Trials on a nanobody against a phage coil containing protein

The target is a coil containing protein from unclassified Caudoviricetes, possibly just one domain of it: MKVLMSRDNPEGWKAEELFAAVISDLEEKNSYLAEQGSATCSRIMDHNNFMIGRLKQCKEAQEGVMEYLSSQLGDDKGPSDPRV

The starting nanobody, numbered sequentially along its chain: QVQLQESGGGLVQAGGSLRLSCAASGGSFPLQSMAWFRQAPGKAREFAAGINDDGSRIDYEDSVKGRFTISRDNAKNTMYLQMNSLKPEDTAVYYCAADYAYYTSSARGESWYYYWGKGTQVTVSS

Structure prediction before any mutation:
């Protein structure tokens, strides 16, 4: 099963948008965990924040590659991911 | 959860110096991005200085370059801001910020940081 956008999966995710969506879901989970107030929930939130940090880096790296390719090849107006 | 505690703020005359400290505790992972932000009265909170995990990457806002020095001591889990040649324009609440993401040019923005201290007041009188 393909998740990412490609010629064969045009309704798939752009990678940077997928990373943003997962970050948003983790932030929502953290809001719920914060309401619980337990030490266990606090440690899970810290783990989620670590994952968010890595996902932010992946998202920024992907945006940088897309910006570089746009400057070299002209604007890509299609749904293609440069890694397709 | 990471807790950040600033200290070292206070009242100082123009031309004087202060050293701010930010002690980090409670986290399970290394903090890869740390920064000082400041908010002057009636203004938006703005980036002042940022540092990566080992100090190999350091950024300063233009108005503080040459006067402020950011550093960190990972054995003490503490970040510092040495502020020299202080001006009345440096009057602000100074906030410590931290995140698990590796430091990049995006770390100059507030939205990069999940963890924040409550701030410490710096007042520079003429």
């Amino acid at each position: 099963m393909k998740v990412l956008m490609s010629r064969d999966n045009p309704e798939g995710w752009k990678a940077e948008e997928l990373f943003a969506a997962v970050i948003s879901d983790l932030e929502e989970k953290n809001s719920y965990l914060a309401e619980q107030g337990s030490a266990t929930c606090s440690r899970i939130m810290d783990h989620n924040n670590f994952m968010i940090g890595r996902l932010k880096q992946c998202k920024e790296a992907q945006e940088g590659v897309m910006e570089y390719l746009s400057s070299q090849l002209g604007d890509d107006k299609g749904p293609s991911d440069p890694r397709v | 959860q990471v807790q950040l505690q600033e200290s070292g703020g206070g009242l100082v005359q123009a031309g004087g110096s202060l050293r701010l400290s930010c002690a980090a505790s409670g986290g399970s992972f290394p903090l890869q991005s740390m920064a000082w932000f400041r908010q002057a009265p009636g203004k938006a909170r703005e980036f002042a200085a940022g540092i990566n995990d080992d100090g190999s990457r350091i950024d300063y806002e233009d108005s503080v370059k040459g006067r402020f020095t950011i550093s960190r001591d990972n054995a003490k889990n503490t970040m510092y801001l040495q502020m020299n040649s202080l001006k009345p324009e440096d009057t602000a609440v100074y906030y410590c910020a931290a995140d698990y993401a590796y430091y990049t040019s995006s770390a100059r923005g507030e939205s990069w940081y999940y963890y924040w201290g409550k701030g410490t007041q710096v007042t520079v009188s003429s």

All structures and binding outcomes here are computed predictions, not laboratory measurements.

Problem: The nanobody's Tyr102, in CDR3, rests against the target's Arg54 and Gln57. What does p.Tyr102Leu do?

Solution: The score is essentially unchanged. Leucine loses Arg54 but keeps Gln57, adding a backbone hydrogen bond to it, so the ring seems dispensable. The starting design remains the parent, the best design so far.

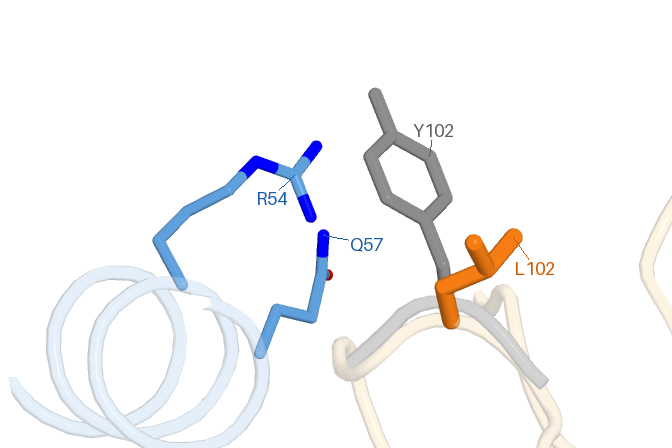
The p.Tyr102Leu mutation beside target Arg54 and Gln57, with the old side chain gray, the new one orange and target residues blue. Each close-up shows one of several predicted models, with close polar atoms joined by dashes; the text goes by what most predictions agree on, which may be fewer bonds.

Problem: Ser105 in CDR3 only grazes the target's Glu60. How does p.Ser105Lys fare?

Solution: It ties with the parent, which stays. Lysine finds no lasting partner, so its charge probably goes unused. The nanobody's Ala101 gains contact with target Lys56, while Tyr102 loses Arg54.

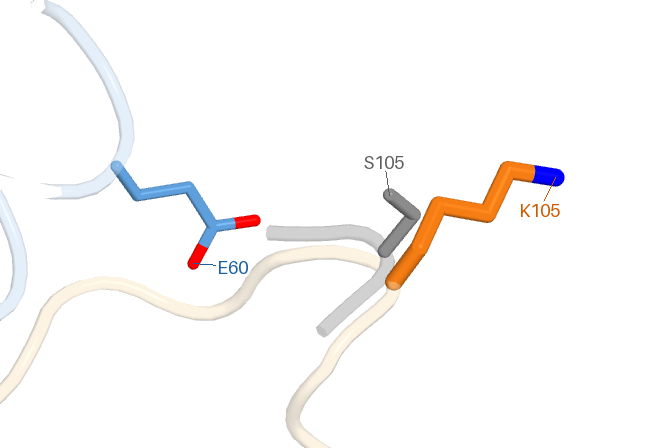
The p.Ser105Lys mutation near target Glu60.

Problem: Tyr100 in CDR3 lies against the target's Asp46, Asn49 and Phe50, hydrogen bonds to Asp46, and makes a backbone hydrogen bond to Arg54. What follows from p.Tyr100His?

Solution: The variant is predicted to bind worse and is dropped. It cannot be placed reliably on the target. Histidine's smaller ring may be unable to both cover this patch and reach Asp46.

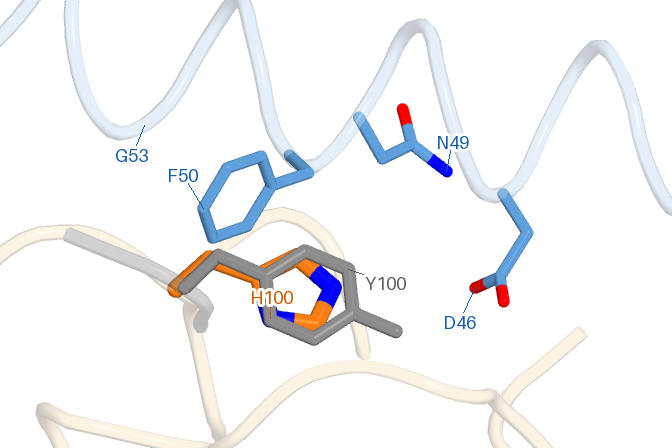
The p.Tyr100His mutation with target Asp46, Asn49, Phe50 and Gly53.

Problem: What about p.Tyr100Leu, which puts an aliphatic side chain at that same Asp46, Asn49 and Phe50 patch?

Solution: This is inferior by the score, and Tyr100 stays. No dependable pose emerges. Leucine lacks both the flat ring and the hydroxyl, suggesting that hydrophobicity alone is insufficient.

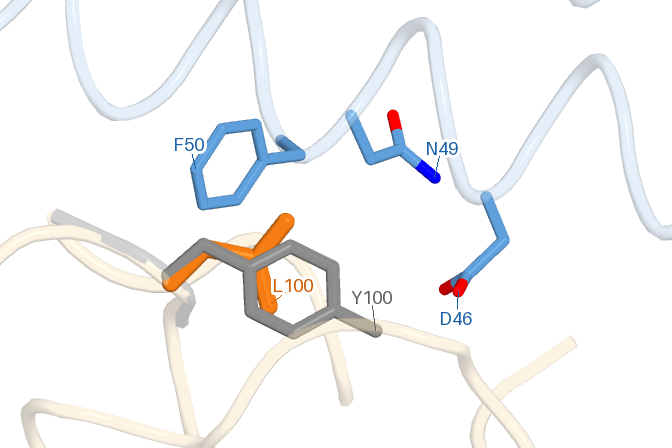
The p.Tyr100Leu variant laid onto the parent's pose, with target Asp46, Asn49 and Phe50.

Problem: Asp99 in CDR3 forms a salt bridge with the target's Lys56. What is the effect of p.Asp99Thr?

Solution: The mutation is expected to reduce affinity and is not kept. The pose becomes uncertain, plausibly because neutral threonine cannot replace the charge pairing.

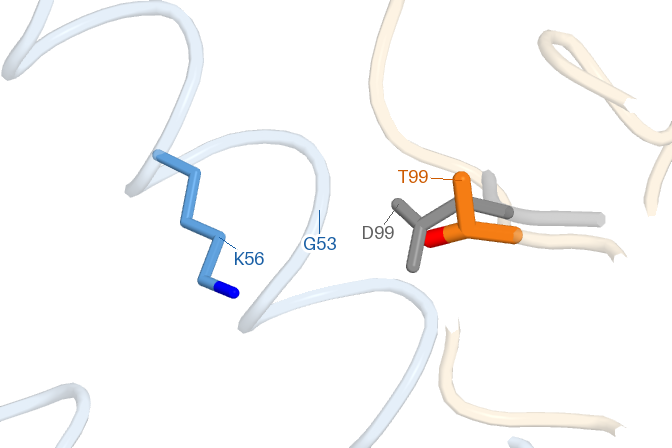
The p.Asp99Thr mutation near target Gly53 and Lys56.

Problem: Tyr115 in CDR3 hydrogen bonds to the target's Asp46 and Asn49 and leans on Asn49. How does p.Tyr115His compare?

Solution: It is superior by the score and becomes the parent. Histidine still touches Asn49, without the hydrogen bonds. The neighboring Tyr114, however, leaves Asn49 to lie against target Glu27 and Ile52 and hydrogen bond to Glu27. The smaller ring may help by letting its neighbor settle there.

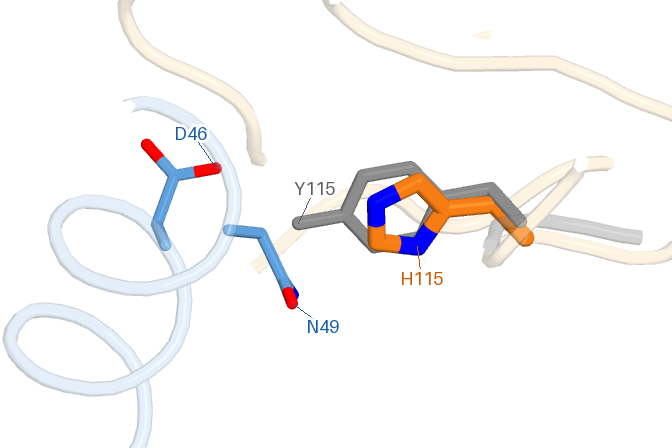
The p.Tyr115His mutation with target Asp46 and Asn49.

Problem: Phe29 in CDR1 sits against the target's Asp46 and Phe50, and Tyr102 against Arg54 and Gln57. What happens with p.Phe29Trp and p.Tyr102Leu together?

Solution: The pair is predicted to bind far worse and is discarded. There is no trustworthy pose. Leu102 was tolerated earlier, so suspicion falls on tryptophan's bulk, though that mutation is not tested alone.

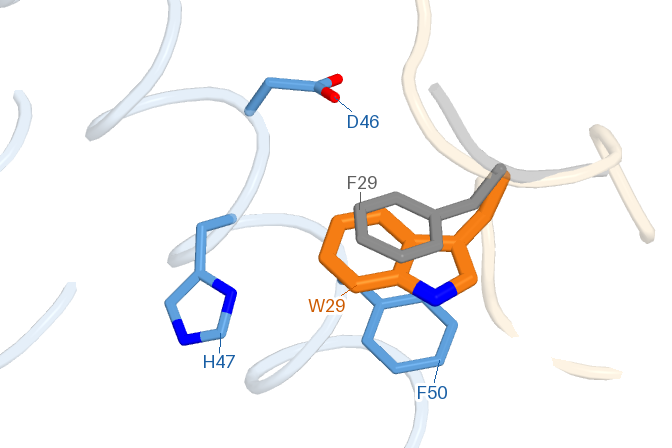
The p.Phe29Trp mutation laid onto the parent's pose, with target Asp46, His47 and Phe50.

Problem: Beyond Tyr102 and its target partners Arg54 and Gln57, CDR3's Thr104 touches and hydrogen bonds to the target's Glu60. What comes of p.Tyr102Met with p.Thr104Ile?

Solution: A large drop in affinity is expected, so the parent stands. The complex is too uncertain to read. Isoleucine has no hydroxyl to offer Glu60, a possible cause, but methionine's share cannot be separated.

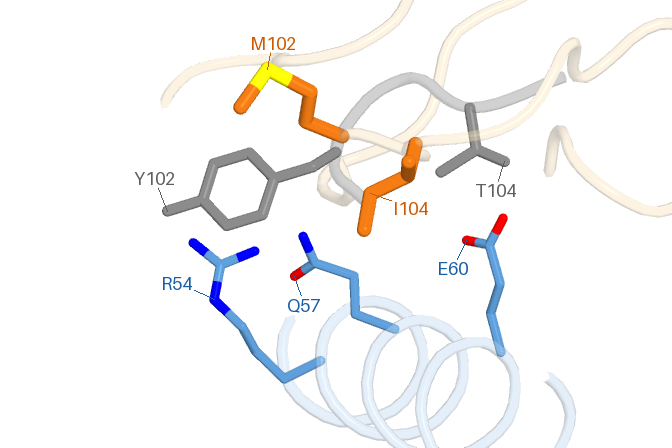
The p.Tyr102Met and p.Thr104Ile mutations with target Arg54, Gln57 and Glu60.

Problem: Ser28 in CDR1 makes a backbone hydrogen bond to the target's Asp46, while Tyr100 contacts Asp46, Asn49, Phe50 and Arg54. How do p.Ser28Thr and p.Tyr100Asn fare together?

Solution: They are far inferior by the score, and neither is kept. No convincing pose is found. Losing the tyrosine ring would fit the earlier trials at position 100, although threonine may contribute.

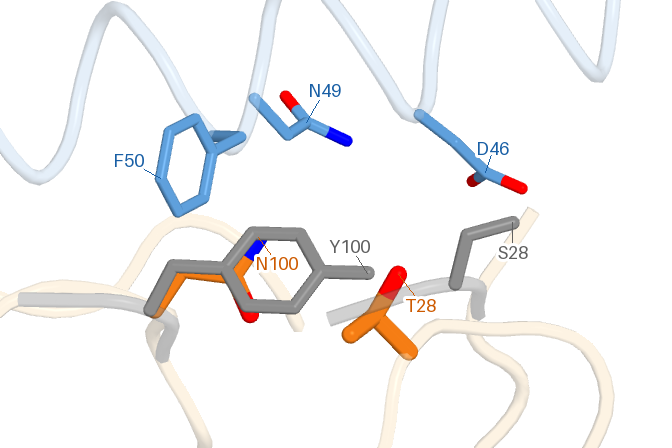
The p.Ser28Thr and p.Tyr100Asn mutations with target Asp46, Asn49 and Phe50.

Problem: Phe29 contacts the target's Asp46 and Phe50, and Ala101 in CDR3 rests on its Gly53. What do p.Phe29Tyr and p.Ala101Gly do in combination?

Solution: They are expected to enhance affinity, and both enter the parent. Tyr29 retains the old contacts and also reaches target His47, touching it and forming a hydrogen bond. Gly101 only brushes Gly53, and Thr104 loses its packing against Glu60. The added hydroxyl is an appealing explanation, but glycine could also help by changing the loop's flexibility.

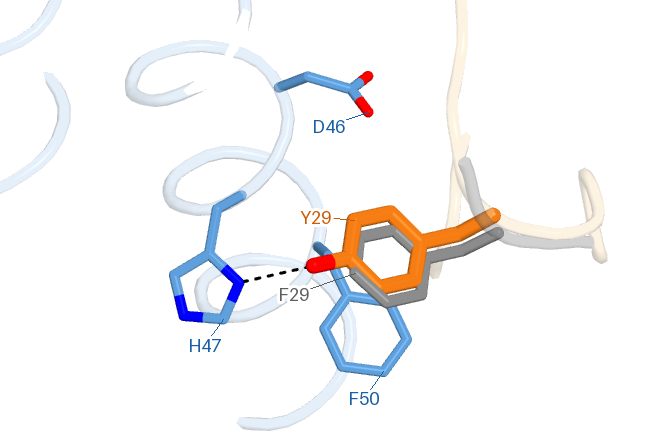
The p.Phe29Tyr mutation with target Asp46, His47 and Phe50.

Problem: Tyr114 in CDR3 now lies against the target's Glu27, Ile52 and Lys56, with a hydrogen bond to Glu27. What does p.Tyr114Lys bring?

Solution: Predicted binding is worse, and Tyr114 remains. Lysine forms a salt bridge with Glu27 and touches Asn49, but gives up Ile52 and Lys56. The charge pair apparently does not make up for the ring's broad contact.

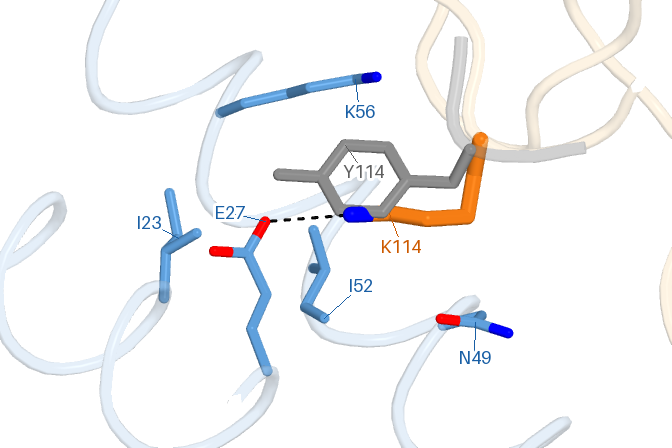
The p.Tyr114Lys mutation with target Ile23, Glu27, Asn49, Ile52 and Lys56.

Problem: Tyr29 covers the target's Asp46, His47 and Phe50 and hydrogen bonds to His47, while Ser106 in CDR3 hydrogen bonds to Glu60. What results from p.Tyr29Phe plus p.Ser106Thr?

Solution: The variant is far inferior by the score and is set aside. Its placement is unreliable. Phenylalanine cannot make the hydrogen bond to His47, yet earlier parents docked with it, so threonine's extra methyl or the Gly101 background may also matter.

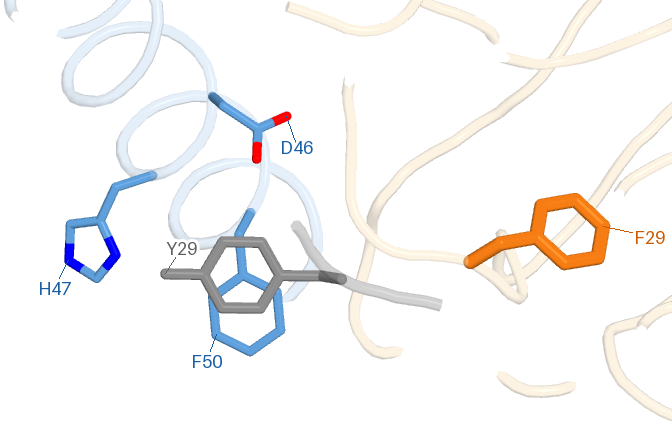
The p.Tyr29Phe mutation laid onto the parent's pose, with target Asp46, His47 and Phe50.

Problem: With Tyr29 against the target's Asp46, His47 and Phe50, what does p.Tyr29Gln do alone?

Solution: It is predicted to bind much worse, leaving the parent unchanged. Glutamine keeps only Phe50, although the nanobody's Ser28 gains a hydrogen bond to Asp46. A flexible polar side chain seems a poor substitute for a ring that spans the patch.

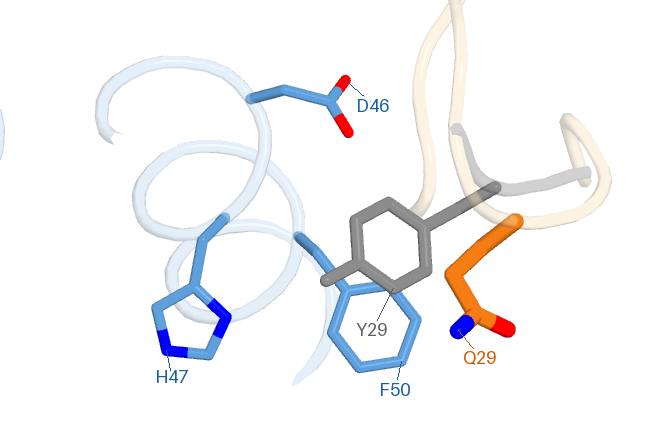
The p.Tyr29Gln mutation with target Asp46, His47 and Phe50.

Problem: Asp99 pairs with the target's Lys56. What is the effect of p.Asp99Glu, which lengthens the side chain and keeps its charge?

Solution: Affinity is expected to fall, so Asp99 is retained. The salt bridge survives, and the contacts do not explain the loss. Together with the threonine trial, this suggests that both length and charge matter.

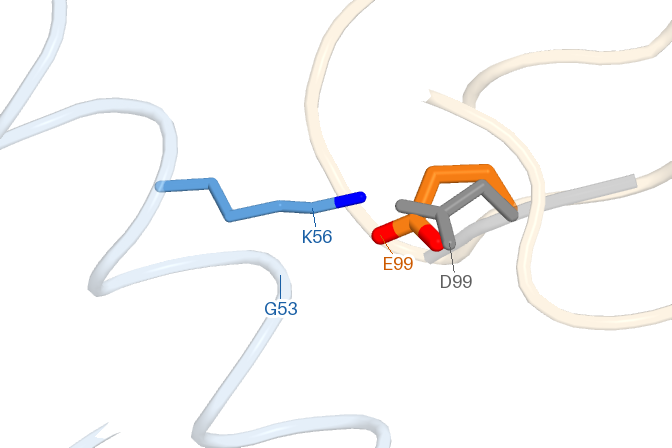
The p.Asp99Glu mutation near target Gly53 and Lys56.

Problem: Ser28 meets the target's Asp46 through a backbone hydrogen bond. How does p.Ser28Leu compare?

Solution: Predicted binding is about the same, and the parent stays. Leucine preserves that bond and rests against target Arg43 and Asp46, while Tyr29 loses contact with Asp46. The gain and loss may cancel.

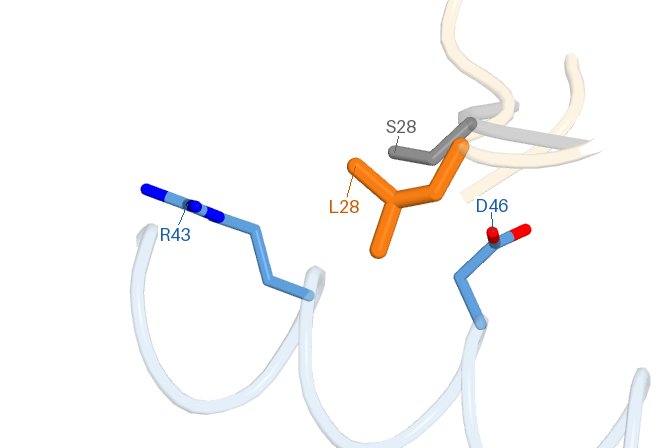
The p.Ser28Leu mutation with target Arg43 and Asp46.

Problem: Tyr102 still lies against the target's Arg54 and Gln57. What happens with p.Tyr102Pro?

Solution: The variant is predicted to bind better and becomes the parent. Proline touches only Gln57, but Gln32 in CDR1 now hydrogen bonds to Arg54, and Thr104 regains its packing against Glu60. Since leucine also removed the ring without benefit, proline's restraint of the backbone may be what helps.

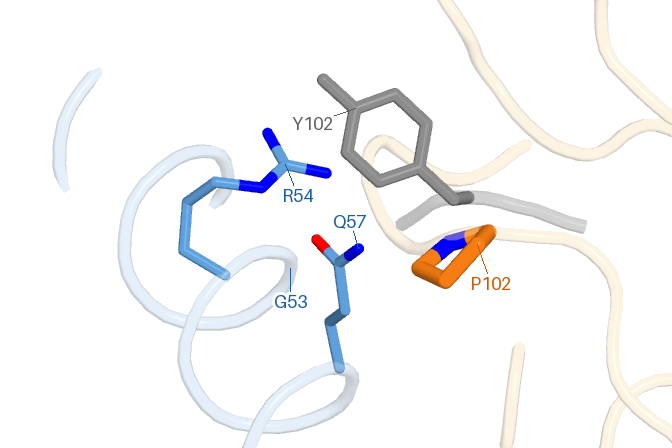
The p.Tyr102Pro mutation with target Gly53, Arg54 and Gln57.

Problem: Tyr100 continues to contact the target's Asp46, Asn49, Phe50 and Arg54. What does p.Tyr100Val do?

Solution: It is expected to reduce affinity greatly and is not adopted. No credible pose remains. Like the other replacements here, valine probably lacks the reach to span the patch and bond to Asp46.

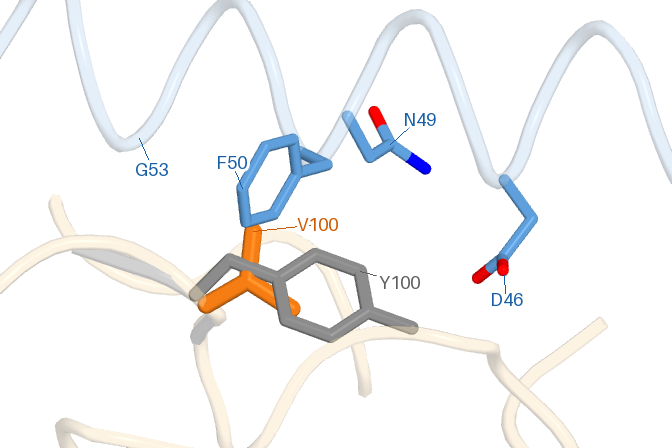
The p.Tyr100Val variant laid onto the parent's pose, with target Asp46, Asn49, Phe50 and Gly53.

The best design overall carries p.Phe29Tyr, p.Ala101Gly, p.Tyr102Pro and p.Tyr115His. It is far superior to the start by the score, with moderate confidence in its modelled interface. Its sequence is: QVQLQESGGGLVQAGGSLRLSCAASGGSYPLQSMAWFRQAPGKAREFAAGINDDGSRIDYEDSVKGRFTISRDNAKNTMYLQMNSLKPEDTAVYYCAADYGPYTSSARGESWYYHWGKGTQVTVSS

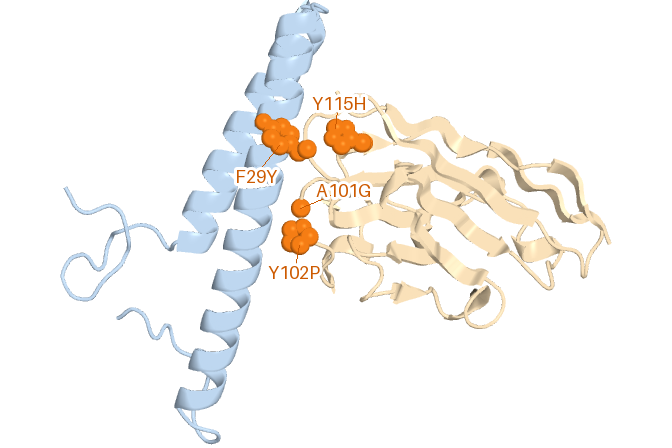
The final complex, with the target pale blue, the nanobody pale orange and side chains that differ from the start as orange spheres.

On this helical surface, the predictions favor nanobody tyrosines that combine packing with a hydrogen bond: Tyr100 at the target's Asp46, Asn49 and Phe50, Tyr29 at Asp46, His47 and Phe50, and Tyr114 at Glu27 and Ile52. They also favor a short acid, Asp99, opposite target Lys56, proline at nanobody position 102 beside target Gln57, and histidine over tyrosine at position 115.

The small hydroxyl side chains of Thr104 and Ser106 look worth keeping opposite the target's Glu60, though neither was mutated alone. The nanobody's Gln1, Gln32 and Trp112 also contact the target but were never varied, while positions 28 and 105 each tolerated a larger residue. The predictions argue against shrinking Tyr100, replacing the rings at 29 or 114 with flexible polar chains, neutralizing or lengthening Asp99 and, less certainly, putting tryptophan at 29.